The target is a general secretion pathway protein-related protein from Actinomycetota, possibly a single domain of it. The site is mostly helical, with a hydrophobic patch bordered by arginines and an acidic C-terminal end.

Target sequence: MTQEETKSYTVHHLKLAGRTDALFSDEALGLIHQVSRGLPRAVNNLARQALIATFANKSAIVDEKSARQAISEVDSE

Starting antibody Fv: VH: EVQLVQSGAEVKKPGASVKVSCKASGNRFLITDFHWVRQAPGQGLEWIGGIEAQNGKTFYRRKFQGRVTMTADTSTSTVYMELSSLRSEDTAVYYCARKKLLLRTLAYWGQGTLVTVSS VL: DVQVTQSPSSLSASVGDRVTITCRSSESLLNSKGVDLLSWYLHKPGKAPQLLIYEASNRASGVPDRFSGSGSGTDFTLTISSLQPEDFATYYCQQSLTDLWTFGQGTKVEIK

Computed backbone of the complex, before any changes:
């Protein structure tokens, strides 16, 4: 997927999973796209991990910090 | 804790081939690049090549071009390196390593596989 | 191909000494985003290599702060501010600017 397709896919998938809030920063989506290489299953996993990090950080949006934490989790197992 | 588990030591004769396996666990195989590095006795680390697991694209050091083949098997999360036309100079410990997802570095290494080439 | 060459090839030092190892590249390792694509590794016999420094100056997770990296472009330095018994090993620089990666020849740090 392209970066724009990754953004659209991420928003749509979260809505189908009952998440109505699509507050990912452009920086976070860029990192998710880069690491996932546009693969839908990897996008889903990284987005989920980024949401977990966002809740742990008590942040209002999924920002670059939360995306980097998610990537670190996936990278380190 | 070891994240990459390599196949066991091998003894080969000159002219044979060896295929070393590296099973990745606890990561996302398709978004990962794997590299192979060896160390011959008394020598430094030598980069052999790498593979993108997603698409099977490989990069080989020129010295090994024509003798090395790297492959990835997504069903078993395993990468392979096969080295053919073995010589005594190929005696070495062969490491697989995983690239960090955002960095061009090798942060996760297998335990190494000793390949001995002797007549 | 991009070549990296280390100096010295070996050195002898005592616990507590300041150790400096240099790495020189045949061409600039600075990429278009202003990042130097040079890493430092530690390697002990019988163990897998360990990443110490990435992008010239950043310590990898869990690496003690006595290790520091500096330099840019073609000239890079690894410094161990106060050598510890566990630091006797061989150190390698490695460039990853292109798809064809290369290691330096190594610097063996031995007990005096």
């Amino acid at each position: 997927m392209t970066q724009e397709e990754t953004k659209s896919y991420t928003v749509h998938h979260l809505k189908l999973a009952g998440r109505t809030d699509a507050l990912f920063s452009d920086e976070a989506l860029g990192l998710i796209h880069q690491v996932s290489r546009g693969l839908p299953r990897a996008v889903n996993n990284l987005a989920r991990q980024a949401l977990i990090a966002t809740f742990a950080n008590k942040s209002a949006i999924v920002d670059e910090k939360s995306a980097r934490q998610a990537i670190s989790e996936v990278d380190s197992e | 804790e070891v994240q990459l588990v390599q196949s066991g030591a091998e003894v080969k004769k000159p002219g044979a081939s060896v295929k070393v396996s590296c099973k990745a666990s606890g990561n996302r195989f398709l978004i990962t690049d794997f590299h192979w590095v060896r160390q011959a006795p008394g020598q430094g680390l030598e980069w052999i090549g790498g593979i993108e697991a997603q698409n099977g694209k490989t990069f080989y050091r020129r010295k090994f071009q024509g003798r090395v083949t790297m492959t990835a098997d997504t069903s078993t999360s395993t990468v392979y390196m096969e080295l053919s036309s073995l010589r005594s100079e190929d005696t070495a410990v062969y490491y697989c390593a995983r690239k960090k997802l955002l960095l061009r570095t090798l942060a996760y290494w297998g335990q190494g596989t000793l390949v001995t080439v002797s007549s | 191909d991009v070549q990296v060459t280390q100096s010295p090839s070996s050195l002898s030092a005592s616990v507590g000494d300041r150790v400096t190892i240099t790495c020189r590249s045949s061409e600039s390792l600075l990429n278009s985003k202003g990042v130097d694509l040079l890493s430092w590794y530690l390697h002990k016999p019988g163990k897998a290599p360990q990443l110490l420094i990435y992008e010239a100056s950043n310590r990898a997770s869990g690496v003690p702060d006595r290790f520091s990296g500096s330099g840019s472009g073609t000239d890079f330095t690894l410094t161990i501010s106060s050598l510890q018994p566990e630091d006797f090993a061989t150190y390698y620089c490695q460039q990853s600017l292109t798809d064809l990666w290369t290691f330096g020849q190594g610097t063996k740090v031995e007990i005096k």

All structures and outcomes here are computed predictions, and none has been checked by experiment. Numbering runs sequentially along each chain. HC and LC denote the antibody's heavy and light chains, and residues without either label belong to the target.

In the starting model, HC Leu101 and HC Leu102 in CDR-H3 cover the patch formed by target Leu31, Val35, Ile71 and Val74. Polar neighbours gather around target Asp75, while CDR-H1 runs past Ser36, Arg37 and Leu39. Each design makes one change to the template, meaning the best sequence so far, and is compared with it.

The first design changes HC Leu103 to Tyr, at a CDR-H3 position with no lasting hold on the target. Predicted affinity rises, and this becomes the template. The tyrosine hydrogen-bonds to target Arg68, and HC Ile31 gains contact with Val35. Either the hydroxyl or the aromatic ring could be responsible, since this change introduces both.

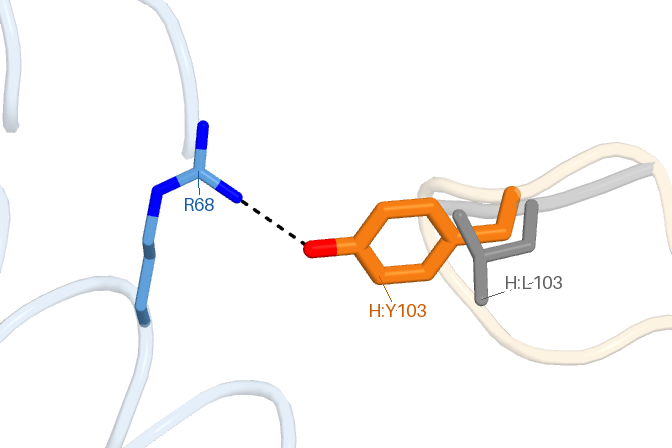
HC Leu103 to Tyr beside target Arg68, with the old side chain gray, the new one orange and the target blue. Here and below, any dashes link polar atoms that lie close in one sampled model; the text goes by what most predictions agree on, which may be fewer bonds.

Next door, HC Leu102 rests against target Leu31, Val35 and Ile71. Changing it to Trp gives a predicted loss, so leucine stays. The indole keeps Leu31 and Val35 but trades Ile71 for Gln34, and HC Ile31 loses a backbone hydrogen bond to Arg37. The broad ring probably fits this patch less well.

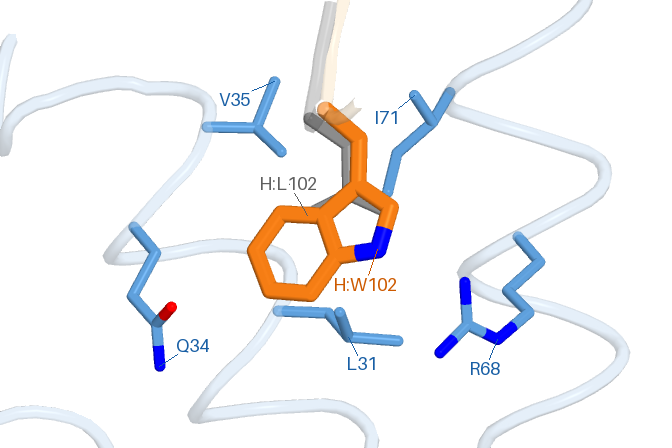
HC Leu102 to Trp among target Leu31, Gln34, Val35, Arg68 and Ile71.

HC Leu101 to Asp replaces a residue that lies against target Val35, Val74 and Asp75 and hydrogen-bonds to Asp75 through its backbone. Predicted affinity falls sharply, and the change is dropped. The antibody can no longer be placed reliably on the target. A carboxylate would likely be costly to bury against valines, especially beside another acid.

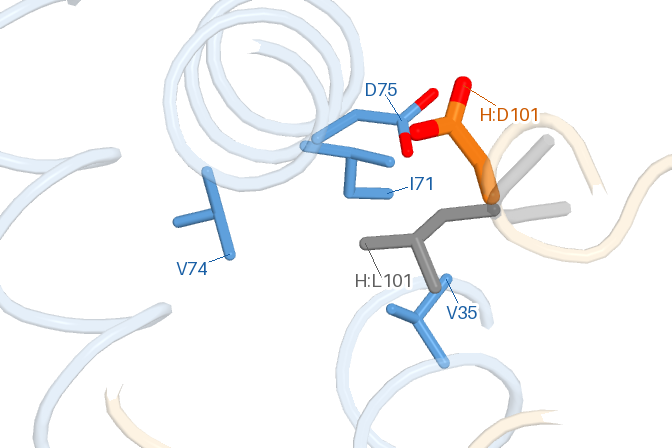
HC Leu101 to Asp, laid onto the template's pose, with target Val35, Ile71, Val74 and Asp75.

HC Leu102 to Ile offers target Leu31, Val35 and Ile71 an isomer of the side chain they normally meet. The predicted loss is large, and the template stands. Isoleucine holds Val35 and Ile71 and reaches Arg68, but gives up Leu31. Both replacements here lose one end of the patch, suggesting that leucine's shape lets it span the whole, though the contacts do not explain why this loss is so steep.

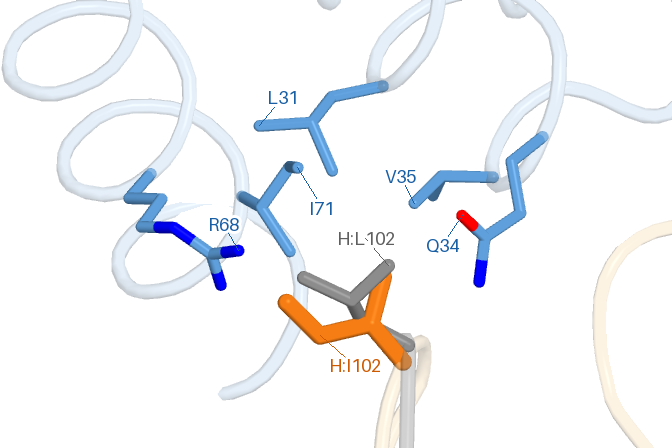
HC Leu102 to Ile with target Leu31, Gln34, Val35, Arg68 and Ile71.

In CDR-H1, HC Thr32 to Arg lengthens a residue that only grazes target Arg37. The result is a predicted gain, which is carried forward. The arginine hydrogen-bonds to the backbone of target Val74 and Glu77, taking over from HC Arg28, and HC Arg98 also bonds to the Glu77 backbone. A long, positive donor plausibly suits the exposed carbonyls at the end of this helix.

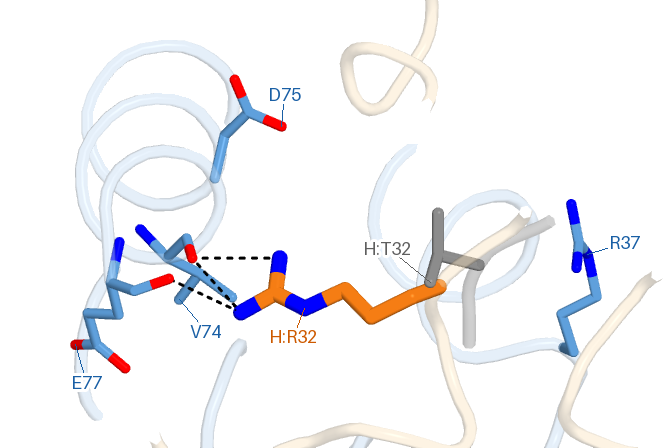
HC Thr32 to Arg near target Arg37, Val74, Asp75 and Glu77.

HC Lys100 to Ser shortens a CDR-H3 residue that forms a salt bridge with target Asp75. Predicted affinity is about the same, and the template keeps lysine. Serine hardly reaches Asp75, but HC Arg98 now pairs with that acid, which may make up the difference.

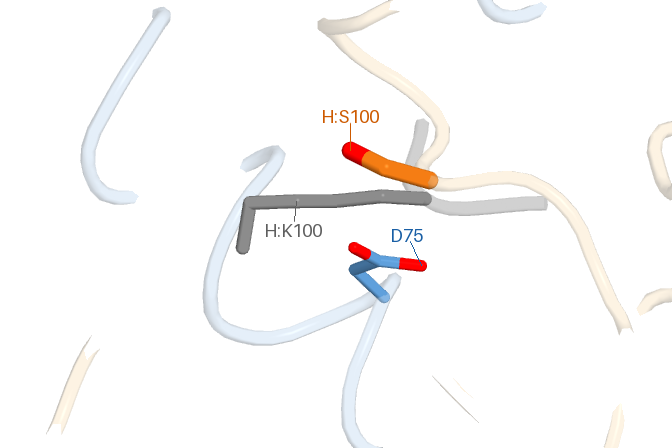
HC Lys100 to Ser beside target Asp75.

HC Tyr103 to Phe removes the hydroxyl from the residue that hydrogen-bonds to target Arg68. The prediction holds level, and tyrosine is retained. Phenylalanine makes no such bond and only brushes Arg68. The earlier gain over leucine therefore seems to come from the ring, although no firm contact shows how.

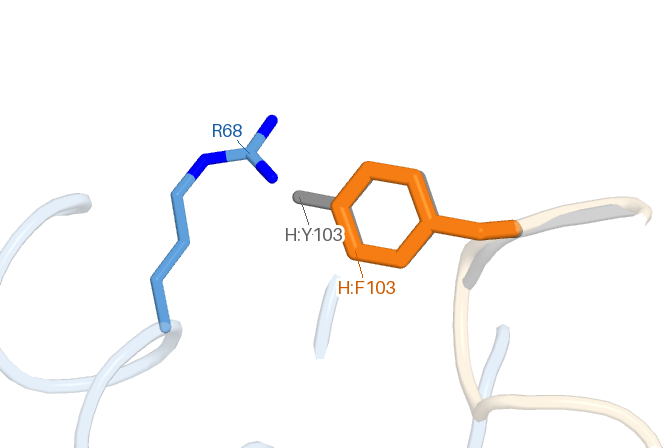
HC Tyr103 to Phe beside target Arg68.

HC Arg32 to Val puts a short, nonpolar side chain where arginine bonds to the backbone of target Val74 and Glu77. Predicted affinity falls, so arginine remains. Like the original threonine, valine merely skims Arg37. HC Arg28 resumes the backbone bonds but loses its salt bridge to Glu77, which suggests that HC position 32 is the better place from which to reach those carbonyls.

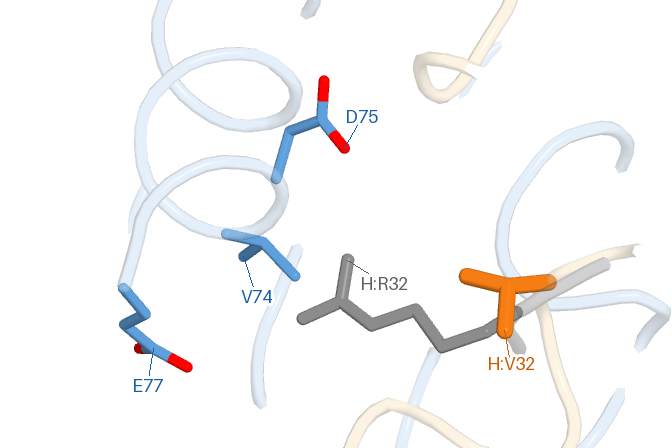
HC Arg32 to Val with target Val74, Asp75 and Glu77.

The next design changes HC Leu101 to Arg, where leucine sits among target Val35, Ile71, Val74 and Asp75. A large predicted loss follows, and the change is discarded. The model yields no trustworthy arrangement of the complex. Asp75 might seem to invite a positive charge, but the hydrophobic surroundings apparently accept neither sign.

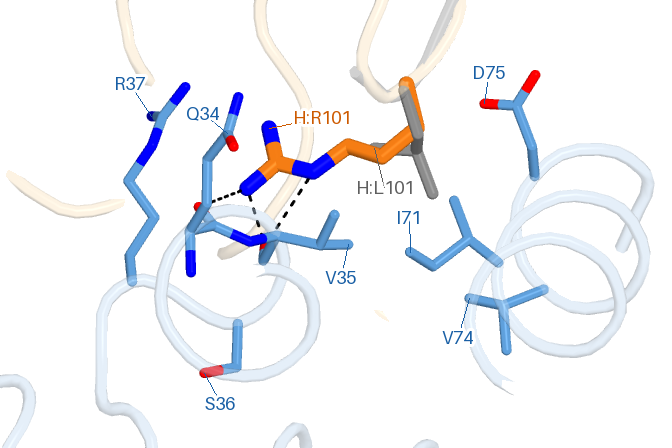
HC Leu101 to Arg with target Gln34, Val35, Ser36, Arg37, Ile71, Val74 and Asp75.

HC Lys100 to Val swaps the salt-bridge partner of target Asp75 for a small hydrophobic residue. There is no appreciable predicted change, and the template stays. Valine makes only marginal contact with Asp75, and this time no substitute bridge appears. The lysine's charge pair probably contributes little overall, as often happens when water competes for both partners.

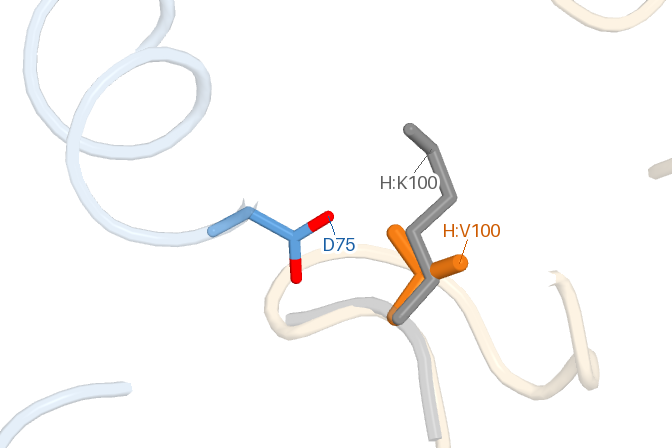
HC Lys100 to Val beside target Asp75.

HC Asp33 to Asn neutralizes the CDR-H1 residue that forms a salt bridge with target Arg37. Predicted affinity falls, and aspartate is kept. Asparagine still hydrogen-bonds to Arg37, and HC Glu52 picks up a salt bridge to it, without making good the loss. Because aspartate and asparagine are so alike in shape, the charge at this position is the likely asset.

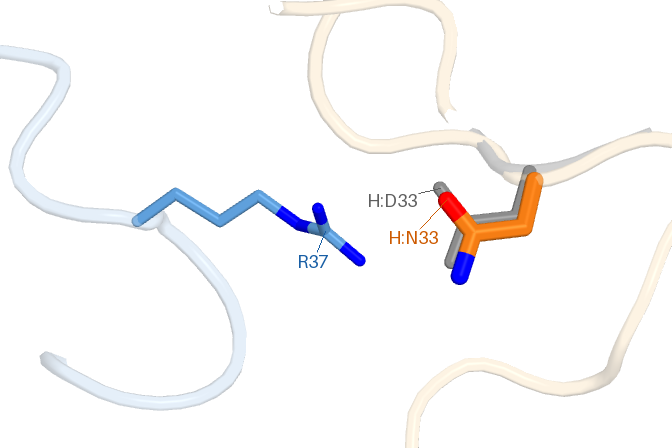
HC Asp33 to Asn beside target Arg37.

Earlier in the same loop, HC Arg28 touches target Asn45 and Val74 and forms a salt bridge with Glu77. With HC Arg28 to Leu, predicted affinity rises, giving a new template. Leucine settles against target Arg41, Ala42 and Asn45. This packing may help, or the benefit may lie in removing a positive charge near HC Arg32 and target Arg41.

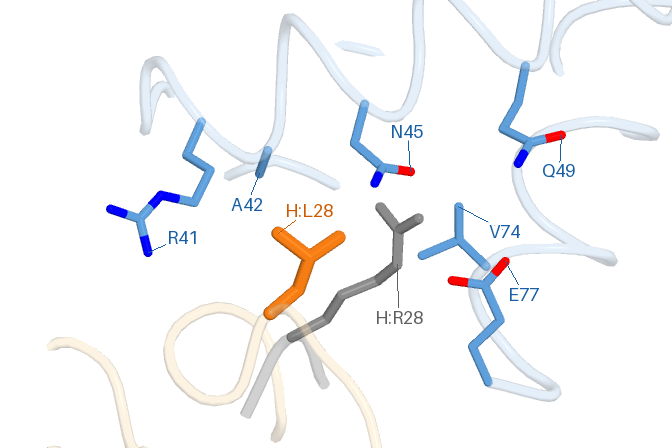
HC Arg28 to Leu with target Arg41, Ala42, Asn45, Gln49, Val74 and Glu77.

In CDR-H2, HC Glu52 to Ile alters a residue at the fringe of target Arg37. Predicted affinity scarcely moves, and the change is not adopted. Isoleucine stays just as peripheral. With HC Asp33 already paired to the arginine, a second acid seems unnecessary.

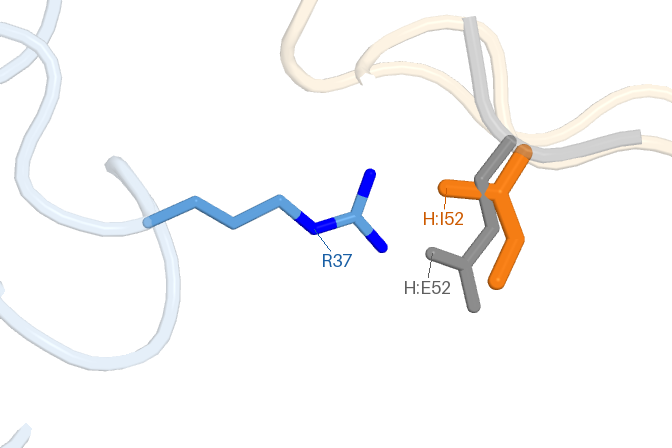
HC Glu52 to Ile near target Arg37.

HC Tyr103 to Phe is now made in the template carrying HC Leu28, where tyrosine still hydrogen-bonds to target Arg68. The predicted effect is neutral, so tyrosine stays. The bond disappears and the ring makes only passing contact with Arg68, supporting the view that the hydroxyl is dispensable.

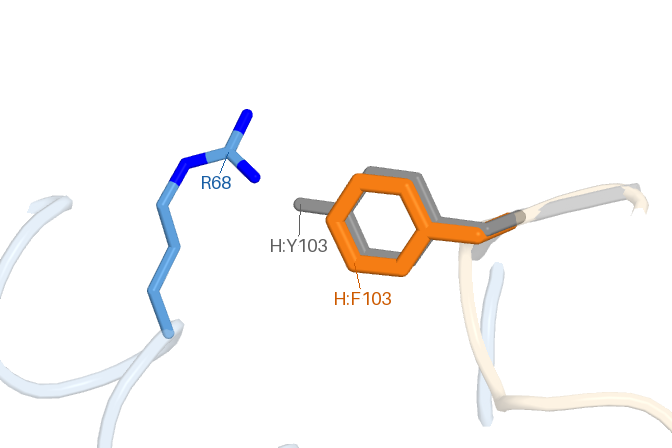
HC Tyr103 to Phe in the HC Leu28 template, with target Arg68.

HC Leu101 to Tyr brings an aromatic ring to the position that meets target Val35, Ile71, Val74 and Asp75. Predicted affinity falls steeply, and leucine is retained. Tyrosine keeps all these neighbours and the backbone bond to Asp75. Around it, however, HC Arg32 loses its bond to Val74, HC Arg98 its bond to Glu77 and HC Lys100 its salt bridge, though other contacts form. The larger ring may disturb the surrounding fit: touching the same residues does not mean fitting them equally well.

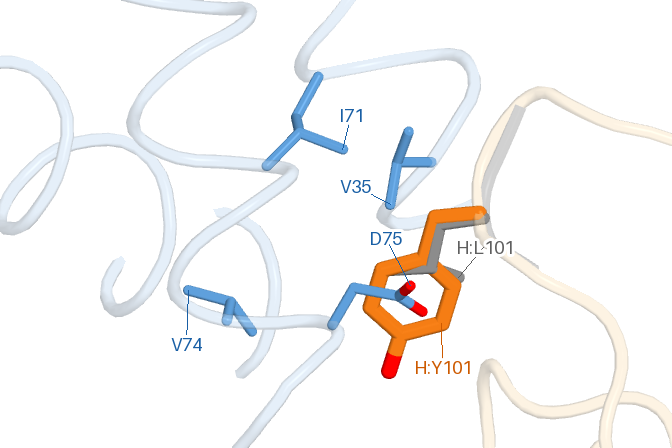
HC Leu101 to Tyr among target Val35, Ile71, Val74 and Asp75.

HC Leu28 to Gly deletes the side chain lying on target Arg41, Ala42 and Asn45. Predicted affinity is essentially unchanged, and the template keeps leucine. Glycine makes no persistent contact, so the earlier gain here probably owes more to losing arginine than to leucine's packing.

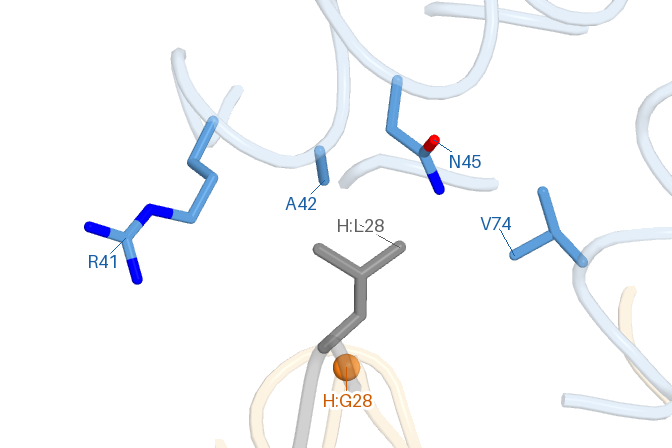
HC Leu28 to Gly with target Arg41, Ala42, Asn45 and Val74.

HC Lys100 to Ser is applied to the current template, in which lysine still pairs with target Asp75. Neither a gain nor a loss is predicted, and lysine remains. Serine now hydrogen-bonds to Asp75 while HC Arg98 supplies a salt bridge, consistent with a tolerant position beside an acid that has other partners.

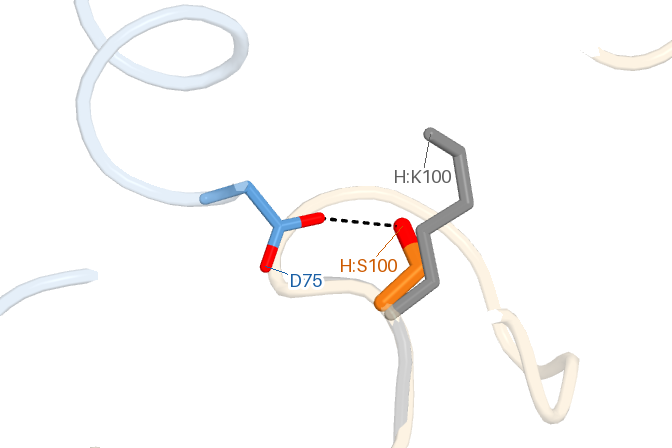
HC Lys100 to Ser in the HC Leu28 template, with target Asp75.

HC Lys99 to Arg preserves the charge of a CDR-H3 residue that has only faint contact with target Asp75. The predicted loss is large, and the change is rejected. No dependable pose emerges, so contacts cannot explain the result. One possibility is that the bulkier guanidinium upsets the loop that presents HC Leu101 and HC Leu102.

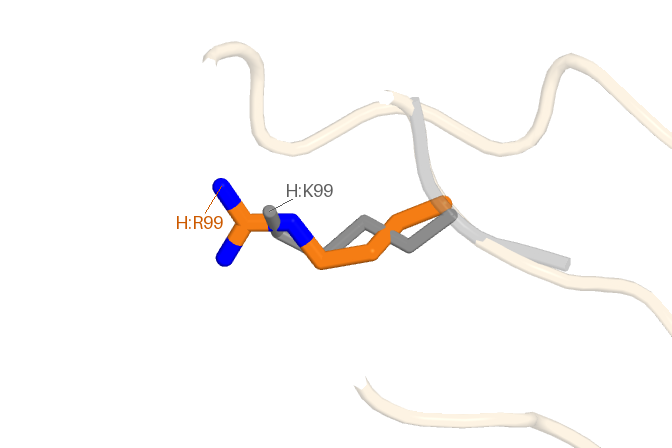
HC Lys99 to Arg, laid onto the template's pose, with no target residue near enough to draw.

The best design overall combines HC Leu103 to Tyr, HC Thr32 to Arg and HC Arg28 to Leu. Its predicted affinity is far above that of the starting sequence, and its interface is modelled with moderate confidence.

Its sequence: VH: EVQLVQSGAEVKKPGASVKVSCKASGNLFLIRDFHWVRQAPGQGLEWIGGIEAQNGKTFYRRKFQGRVTMTADTSTSTVYMELSSLRSEDTAVYYCARKKLLYRTLAYWGQGTLVTVSS VL: DVQVTQSPSSLSASVGDRVTITCRSSESLLNSKGVDLLSWYLHKPGKAPQLLIYEASNRASGVPDRFSGSGSGTDFTLTISSLQPEDFATYYCQQSLTDLWTFGQGTKVEIK

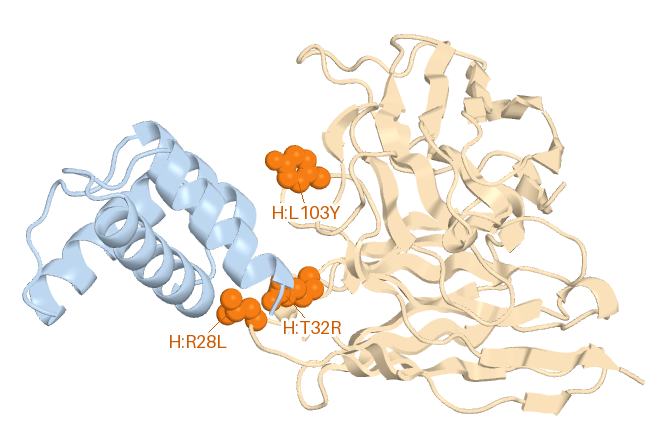
The whole complex, with the target pale blue, the antibody pale orange and the changed side chains HC Leu28, HC Arg32 and HC Tyr103 as orange spheres.

Against this target, the predictions favor an interface carried by CDR-H3 and CDR-H1, with no steady contact from the LC. At its centre they favor leucine at both HC 101 and HC 102, covering target Leu31, Val35, Ile71 and Val74. Around that core, they favor arginine at HC 32 for the backbone near the target's C terminus, an acid at HC 33 for Arg37, and an aromatic ring at HC 103, with or without a hydroxyl. At HC 28, either leucine or glycine is preferable to arginine once HC Arg32 is present, while HC 52 and HC 100 tolerate the replacements tried.

The changes to avoid, on these predictions, are charge or a large ring at HC 101, extra bulk or beta branching at HC 102, a short side chain at HC 32, loss of charge at HC 33, and arginine in place of HC Lys99.